Side-chain substitutions in an antibody Fv against a 4-vinyl reductase domain protein

The starting design is an antibody Fv modelled against a 4-vinyl reductase (4VR) domain-containing protein. All structures and outcomes here are computed predictions, and none has been tested by experiment.

Target sequence: MKEFTFDELRQIDRTQLGDQVPLELFRAIRLIGMRQGLPLEGKGTTASIGRKIGESLPVTTLDELLHLFAELRIGLPQIVEQSERWMRIAIEDCFCKGLPVMEEKKVCDLEGAFLEGALGKLLGRKVSVRETKCNVCGDEHCEYEVRIYE

Starting design: VH: QVQLQQSGPRLVRPSQTLSLTCAISGDSISRSFVLWSWIRQSPSRGLEWLGRTSYLTKWLNDYAVSVKSRITVNPDTSRNQFTLQLNSVTPEDTALYYCARQSLDASPGSISQRPYWGQGTLVTVSS VL: QSALTQPASVSGSPGQSITISCTGTSSDVGGLVPVNWYQQHPDKAPKVLLYEVSRRDSGVSSRFSGSKSGNTASLTISGLQAEDQADYHCSSFDRNIGRVFGGGTKLTVL

Predicted starting complex, target first:
Amino acid sequence: MKEFTFDELRQIDRTQLGDQVPLELFRAIRLIGMRQGLPLEGKGTTASIGRKIGESLPVTTLDELLHLFAELRIGLPQIVEQSERWMRIAIEDCFCKGLPVMEEKKVCDLEGAFLEGALGKLLGRKVSVRETKCNVCGDEHCEYEVRIYE
Amino acid sequence: QVQLQQSGPRLVRPSQTLSLTCAISGDSISRSFVLWSWIRQSPSRGLEWLGRTSYLTKWLNDYAVSVKSRITVNPDTSRNQFTLQLNSVTPEDTALYYCARQSLDASPGSISQRPYWGQGTLVTVSS
Amino acid sequence: QSALTQPASVSGSPGQSITISCTGTSSDVGGLVPVNWYQQHPDKAPKVLLYEVSRRDSGVSSRFSGSKSGNTASLTISGLQAEDQADYHCSSFDRNIGRVFGGGTKLTVL
Repeated sequence: MKEFTFDELRQIDRTQLGDQVPLELFRAIRLIGMRQGLPLEGKGTTASIGRKIGESLPVTTLDELLHLFAELRIGLPQIVEQSERWMRIAIEDCFCKGLPVMEEKKVCDLEGAFLEGALGKLLGRKVSVRETKCNVCGDEHCEYEVRIYE
Repeated sequence: QVQLQQSGPRLVRPSQTLSLTCAISGDSISRSFVLWSWIRQSPSRGLEWLGRTSYLTKWLNDYAVSVKSRITVNPDTSRNQFTLQLNSVTPEDTALYYCARQSLDASPGSISQRPYWGQGTLVTVSS
Repeated sequence: QSALTQPASVSGSPGQSITISCTGTSSDVGGLVPVNWYQQHPDKAPKVLLYEVSRRDSGVSSRFSGSKSGNTASLTISGLQAEDQADYHCSSFDRNIGRVFGGGTKLTVL
């Protein structure tokens, strides 16, 4: 069966409403649909979806990947620290910015899975990504710890 | 080959602003995946990271909590340099100040952790 | 006050092995975060010796090795030489503070 490529999703002929949807719809899919409507707050499913999307992205370098995050308005990336097999990546102005602070909840796991899937494909190596900060936890931005396995 | 050359006054009076400059040769300050940092060293506190500037989608700064209210790090793309400004200094700010470059080269399998350091500037804060 | 704890000084005779410890917490040294070691000779900037706990920077002698167990990282120098007399610093990354350093260890070669 033919599958859509990411580039095909960018073909727009939506003459009246254009190429934008409001942020609250994306938040509703994520935080109501997936998080409340799936078992275990959608953890396993969200990770699988995010890795698949990450693998589909038309990027060949980490620089292109992080610029694509800004282009798609996922957020504004910054590398906080980097080593050969470890990184700390911050995302400012993430989709969750402005939501109410809730105890120790981190809600940007899909975006972490985008990084995991894309980096794994770019590097040809196993990559794990874990969310370490989130606006919803009261942090000033979202942040991820990246580990690259040999 | 990358070189970092520091300049600035070596004596600053208490309550004034400490201002240092780090000039870059062999690289561009706006190169993606590079952190441009200030680090100081004193006998009482050892090495202490102060802050950094970097460029990816925009210029972003991050500062150590201990100095966050007094510090500014500014890139200057036209001169290919970056500056440290530390306001309201006290004798506790007396230290050897270094600028440093950390490459975050994200090429697969090719990541160097070797920071390039400036030559160091001993700044004394006293009347 | 350093975020990472190192002994203030260590000494050894030429040809001996010595170990310098660097103790942090489960959120830095004890976690996935890299631990780096720097060598600093008098009047010089620190130089990277080891990164990611045990990986030697280019040109560093195999006499230098690193390991970690629990919340403590260790730098071991075997076959101690006079040129090894220097200050040694460890560093790591704390998720709340950022880059953190140990207080430094002065190595004296007797």

Numbering runs sequentially along each chain, without an antibody numbering scheme. Binder residues carry a VH or VL label, and unlabelled residues belong to the target.

The Fv sits along the target strand from P77 to Q82 and the loop from S83 to R85. VH F33 and VH L56 bridge that strand and a neighbouring helix bearing L62, D63, L66 and H67. VL Y51 and VL E52 hydrogen-bond to the loop, while VL V33, VL P34 and VL F93 gather around W86. Each candidate is built from, and compared with, the best design so far, called the reference.

1. The predicted effect of VH R52V/L104Y on binding is strongly negative. In the reference, VH R52 rests on V80, and VH L104 lies against I79 and Q82. The candidate cannot be placed reliably, so its contacts are unknown. Tyrosine may crowd the strand, or valine may fall short of it.

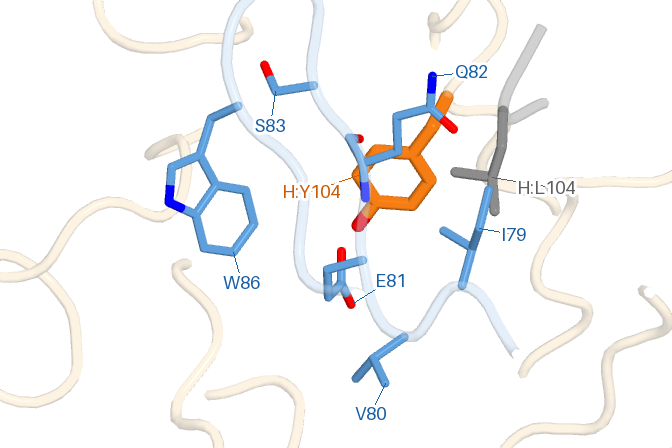
VH L104Y laid onto the earlier pose near target I79 and Q82, with the old side chain gray, the new one orange and target residues blue. Dashes in these pictures mark polar contacts in a single prediction; the discussion ignores those that don't recur across predictions.

2. The substitution set VH P108R/Q113Y is predicted to outperform the reference. VH Q113 has no stable contact, whereas tyrosine lies against S83 and E84, plausibly because its broad ring covers more of the loop. VH R108 gives up proline's contact with L123 and only grazes T60 and L122. Elsewhere, VH S32 gains a hydrogen bond to D63. Both substitutions carry forward, their separate contributions unknown.

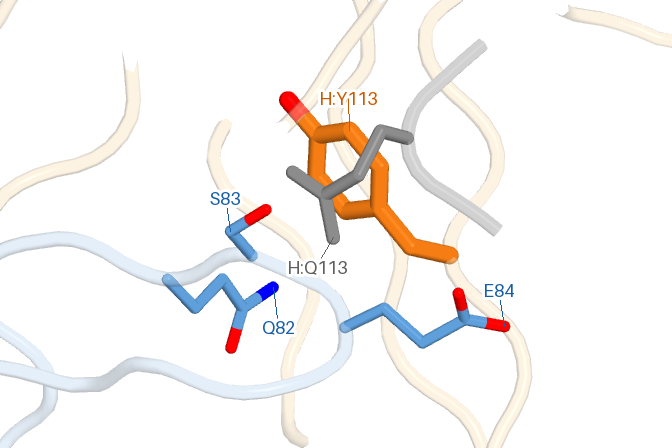
VH Q113Y near target Q82, S83 and E84, with the old binder laid onto the new pose.

3. Against the target, the VH L60R/VL L32G candidate is predicted to perform better than the reference. Arginine keeps leucine's contact with Q78 and adds a salt bridge to E92, suiting its long stem and charged tip. VL G32 loses leucine's contact with E145, but its backbone and that of VL G31 now hydrogen-bond to R147. Either change may help, and both enter the reference.

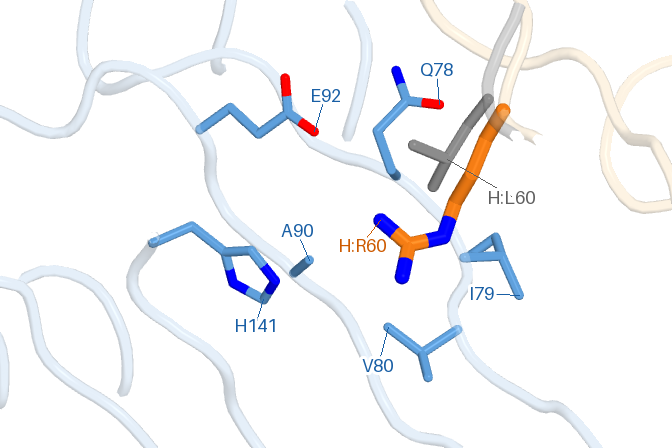
VH L60R with target Q78, E92 and H141.

4. The computed effect of VH F33L/L104V on binding is positive. VH L33 keeps L62, D63 and I79 but releases L66, while VH V104 stays on Q82 and exchanges M87 for S83. VH L35 also settles against I79 and E81. Smaller hydrophobic side chains may let the heavy chain seat more snugly. This candidate becomes the reference.

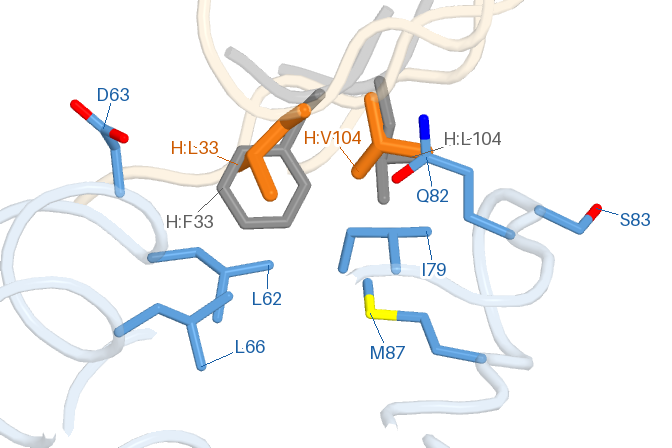
VH F33L/L104V with target L62, D63, I79, Q82 and S83.

5. The set VH L56N/VL G32L is predicted to underperform the reference. VH L56 spans L66, H67, P77 and Q78, whereas asparagine moves to I79 and hydrogen-bonds to its backbone. Restoring leucine at VL 32 replaces a backbone hydrogen bond to R147 with packing against E145 and R147. Losing hydrophobic cover over the helix is one plausible cost.

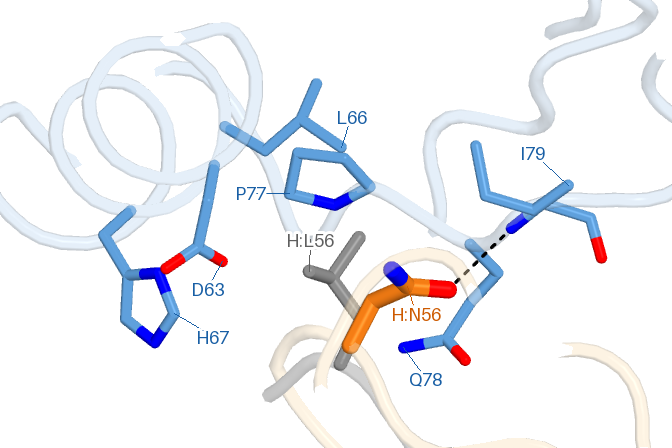
VH L56N with target L66, H67, P77 and I79.

6. The VH L33V/L35Y candidate is expected to perform worse than the reference. VH V33 touches D63 and L66 but loses L62, I79 and the backbone hydrogen bond to Q82. VH Y35 hydrogen-bonds to the I79 backbone while giving up E81 and Q82. The salt bridge from VH K58 to E92 also disappears, suggesting a disturbed fit along the strands.

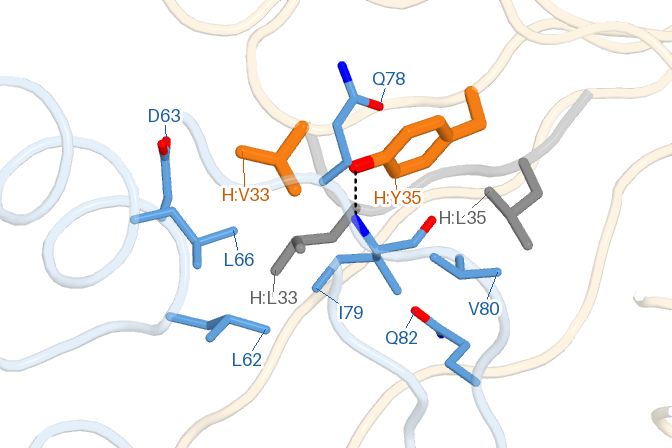
VH L33V/L35Y with target L62, D63, L66, I79 and Q82.

7. The modelled effect of VL G32Q/E52Y on binding is negative. VL E52 hydrogen-bonds to S83 and the backbone of E84 and R85, and forms a salt bridge with R85. Tyrosine only leans on R85 and hydrogen-bonds to R147, which VL Q32 also bonds to. A compact carboxylate can accept several hydrogen bonds at once, so it probably suits this loop better.

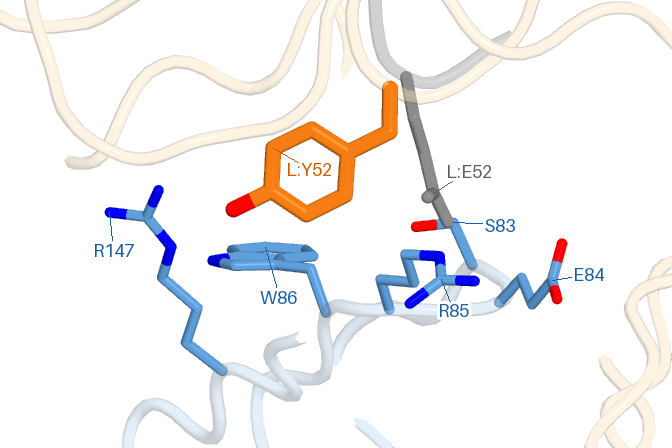
VL E52Y with target S83, E84, R85 and R147.

8. The set VL P34Y/R99Y is predicted to fall far below the reference. VL P34 normally rests against S83 and W86, and VL R99 pairs with the charge of E81. No trustworthy pose emerges for the candidate. Crowding near W86 and loss of the salt bridge are both possible causes.

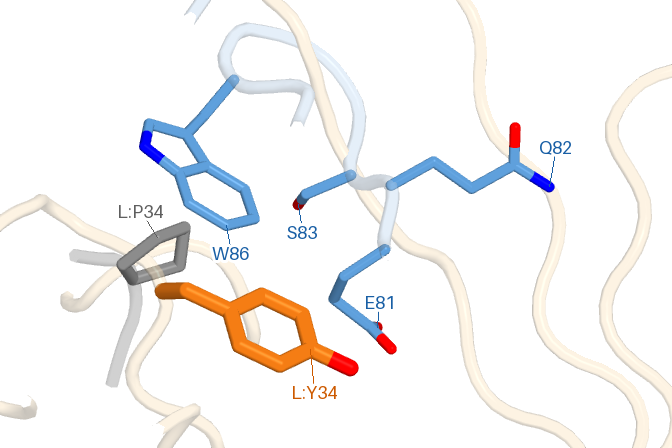
VL P34Y laid onto the earlier pose near target S83 and W86.

9. Against the target, VH L33F/L35F is computed to perform worse than the reference. Both rings keep the leucines' partners, and VH F33 adds L66. However, VH R60 loses its salt bridge to E92, and hydrogen bonds from VH K58 to Q78 and VH Q102 to E81 vanish. The extra bulk may shift these polar pairs out of alignment.

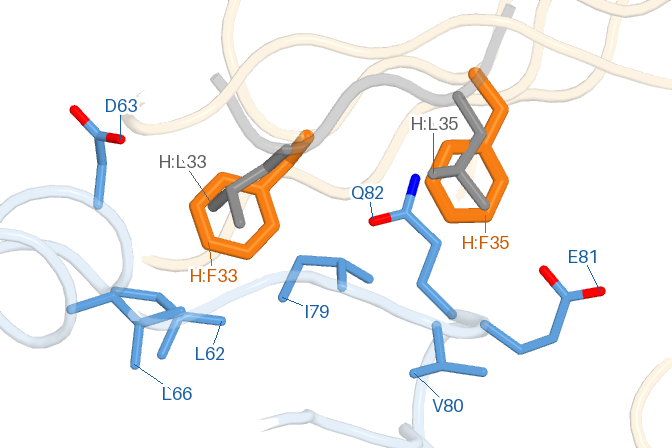
VH L33F/L35F with target L62, L66, I79, E81 and Q82.

10. The predicted effect of VH Y113R/VL G31E on binding is negative. Arginine touches E84 without forming a salt bridge and loses S83. VL E31 gains a salt bridge to R130 but forfeits the backbone hydrogen bond to R147. VH L35 also leaves E81 and Q82, so the new charge pair apparently fails to repay the losses.

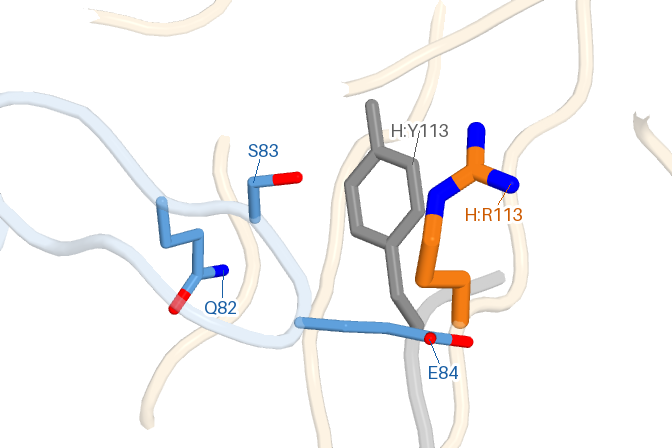
VH Y113R with target Q82, S83 and E84.

11. The set VH S54L/R108L is expected to underperform the reference. Both positions go from glancing contact to fuller packing, VH L54 on Q78 and I79, and VH L108 on T60 and L122. Meanwhile, VH L35 loses I79 and E81, and VH R52 loses its hydrogen bond to the V80 backbone. The added packing may displace more useful contacts.

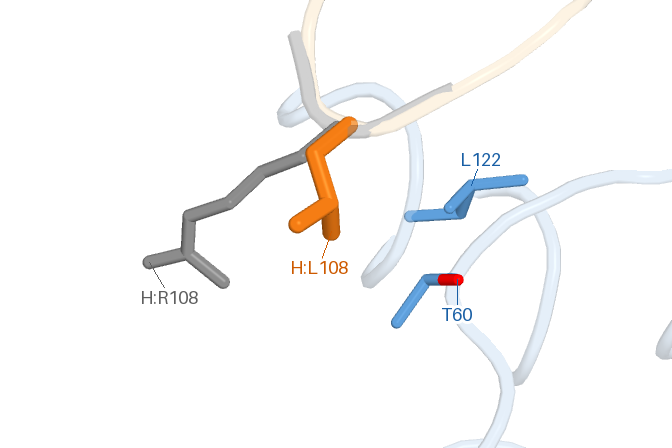
VH R108L with target T60 and L122.

12. The VH R108Q/G109D candidate is predicted to perform about on par with the reference. Glutamine, like arginine, only brushes the surface around T60 and L122. VH D109 preserves glycine's backbone-to-backbone hydrogen bond with L122, which may explain the tolerance. The reference stays unchanged.

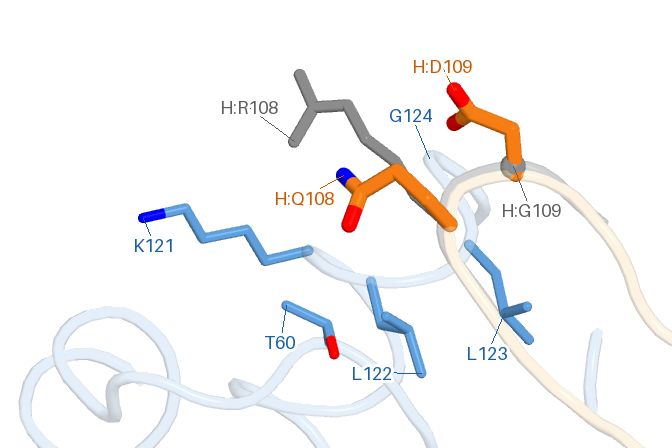
VH R108Q/G109D with target T60, K121 and L122.

13. The computed effect of VH Y113T/VL Y51A on binding is negative. Both tyrosines lie against E84, and VL Y51 also hydrogen-bonds to it. Threonine reaches only S83, and alanine makes no lasting contact. Removing both rings probably leaves this loop too little support.

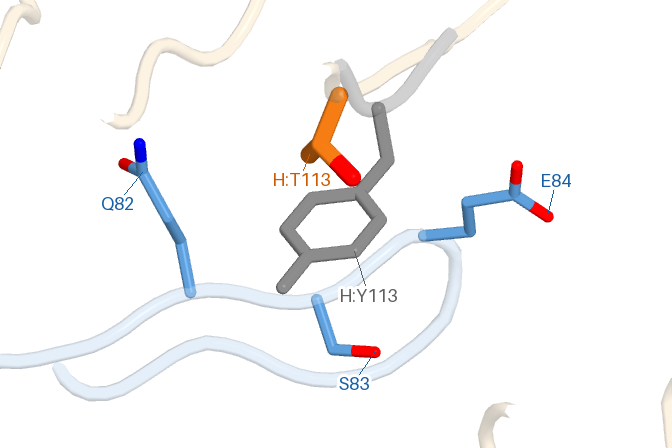
VH Y113T with target Q82, S83 and E84.

14. The set VH S32N/R52Y is predicted to underperform the reference. VH N32 retains serine's hydrogen bond to D63 and adds packing there. VH Y52 bonds to the I79 backbone, but loses arginine's contacts with V80 and its salt bridge to E81. That loss is the likelier cause, though the pair does not isolate it.

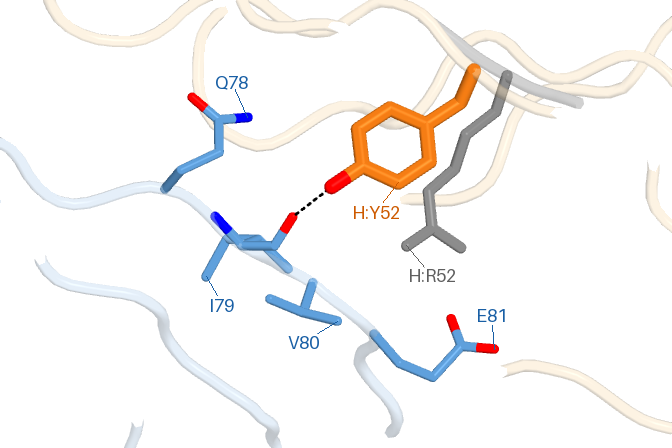
VH R52Y with target I79, V80 and E81.

15. Against the target, VH L33N/V104S is expected to fare worse than the reference. VH N33 hydrogen-bonds to D63 and keeps I79, and VH S104 hydrogen-bonds to the S83 backbone. Yet L62 loses contact with both VH 33 and VH A106. Polar groups must shed water to form such bonds, so these may not compensate for lost hydrophobic packing.

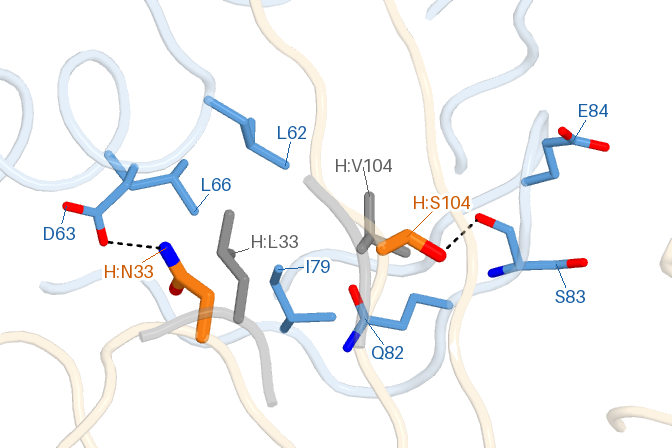
VH L33N/V104S with target L62, D63, I79, Q82 and S83.

16. The modelled effect of VL Y51R/E52M on binding is negative. VL R51 replaces tyrosine's packing and hydrogen bond with a salt bridge to E84. VL M52 rests on R85 and W86 but makes none of glutamate's polar contacts. Although a like-charge approach to E84 is removed, the lost network seems to matter more.

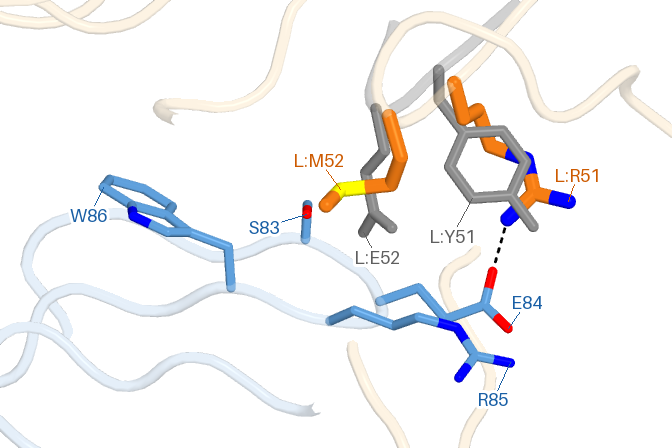
VL Y51R/E52M with target S83, E84, R85 and W86.

17. The set VH G109V/Y113N is predicted to rank below the reference. VH V109 loses the backbone hydrogen bond with L122 and merely skims E84. VH N113 trades tyrosine's packing for faint contact with Q82 and S83. Since aspartate is tolerated at VH 109, any difficulty with valine may come from its branching next to the backbone.

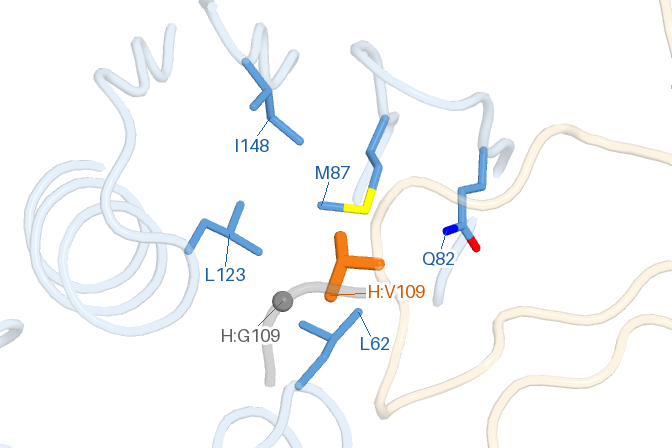
VH G109V near target L62, M87 and L123, with the old binder laid onto the new pose.

The best design overall is candidate 4, which carries VH F33L/L60R/L104V/P108R/Q113Y and VL L32G. It is predicted to be far better than the start, and its interface is modelled with confidence.

Final design: VH: QVQLQQSGPRLVRPSQTLSLTCAISGDSISRSLVLWSWIRQSPSRGLEWLGRTSYLTKWRNDYAVSVKSRITVNPDTSRNQFTLQLNSVTPEDTALYYCARQSVDASRGSISYRPYWGQGTLVTVSS VL: QSALTQPASVSGSPGQSITISCTGTSSDVGGGVPVNWYQQHPDKAPKVLLYEVSRRDSGVSSRFSGSKSGNTASLTISGLQAEDQADYHCSSFDRNIGRVFGGGTKLTVL

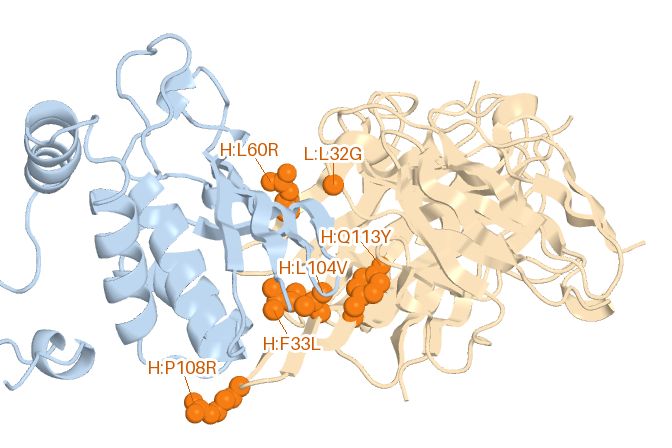
The final complex, with the target pale blue, the binder pale orange and side chains that differ from the start as orange spheres.

Because every candidate changes two residues, preferences at single positions remain inferences. Along the target's helix and strand, the predictions favor modest hydrophobic side chains: leucine at VH 33, VH 35 and VH 56, and valine at VH 104. They favor positive charges facing the acidic strand residues, with VH R52 and VL R99 at E81, and VH K58 and VH R60 at E92.

Around the S83 to R85 loop, they favor tyrosines at VH 113 and VL 51 and glutamate at VL 52. Nearby, proline at VL 34 fits against W86, and glycines at VL 31 and VL 32 offer their backbones to R147. VH 108 and VH 109 tolerate some polar change, with the backbone bond to L122 intact. The predictions disfavor crowding the central strand with aromatic rings, making its hydrophobic partners polar, shrinking the tyrosines beside the loop, and trading a hydrogen-bond network for a new contact.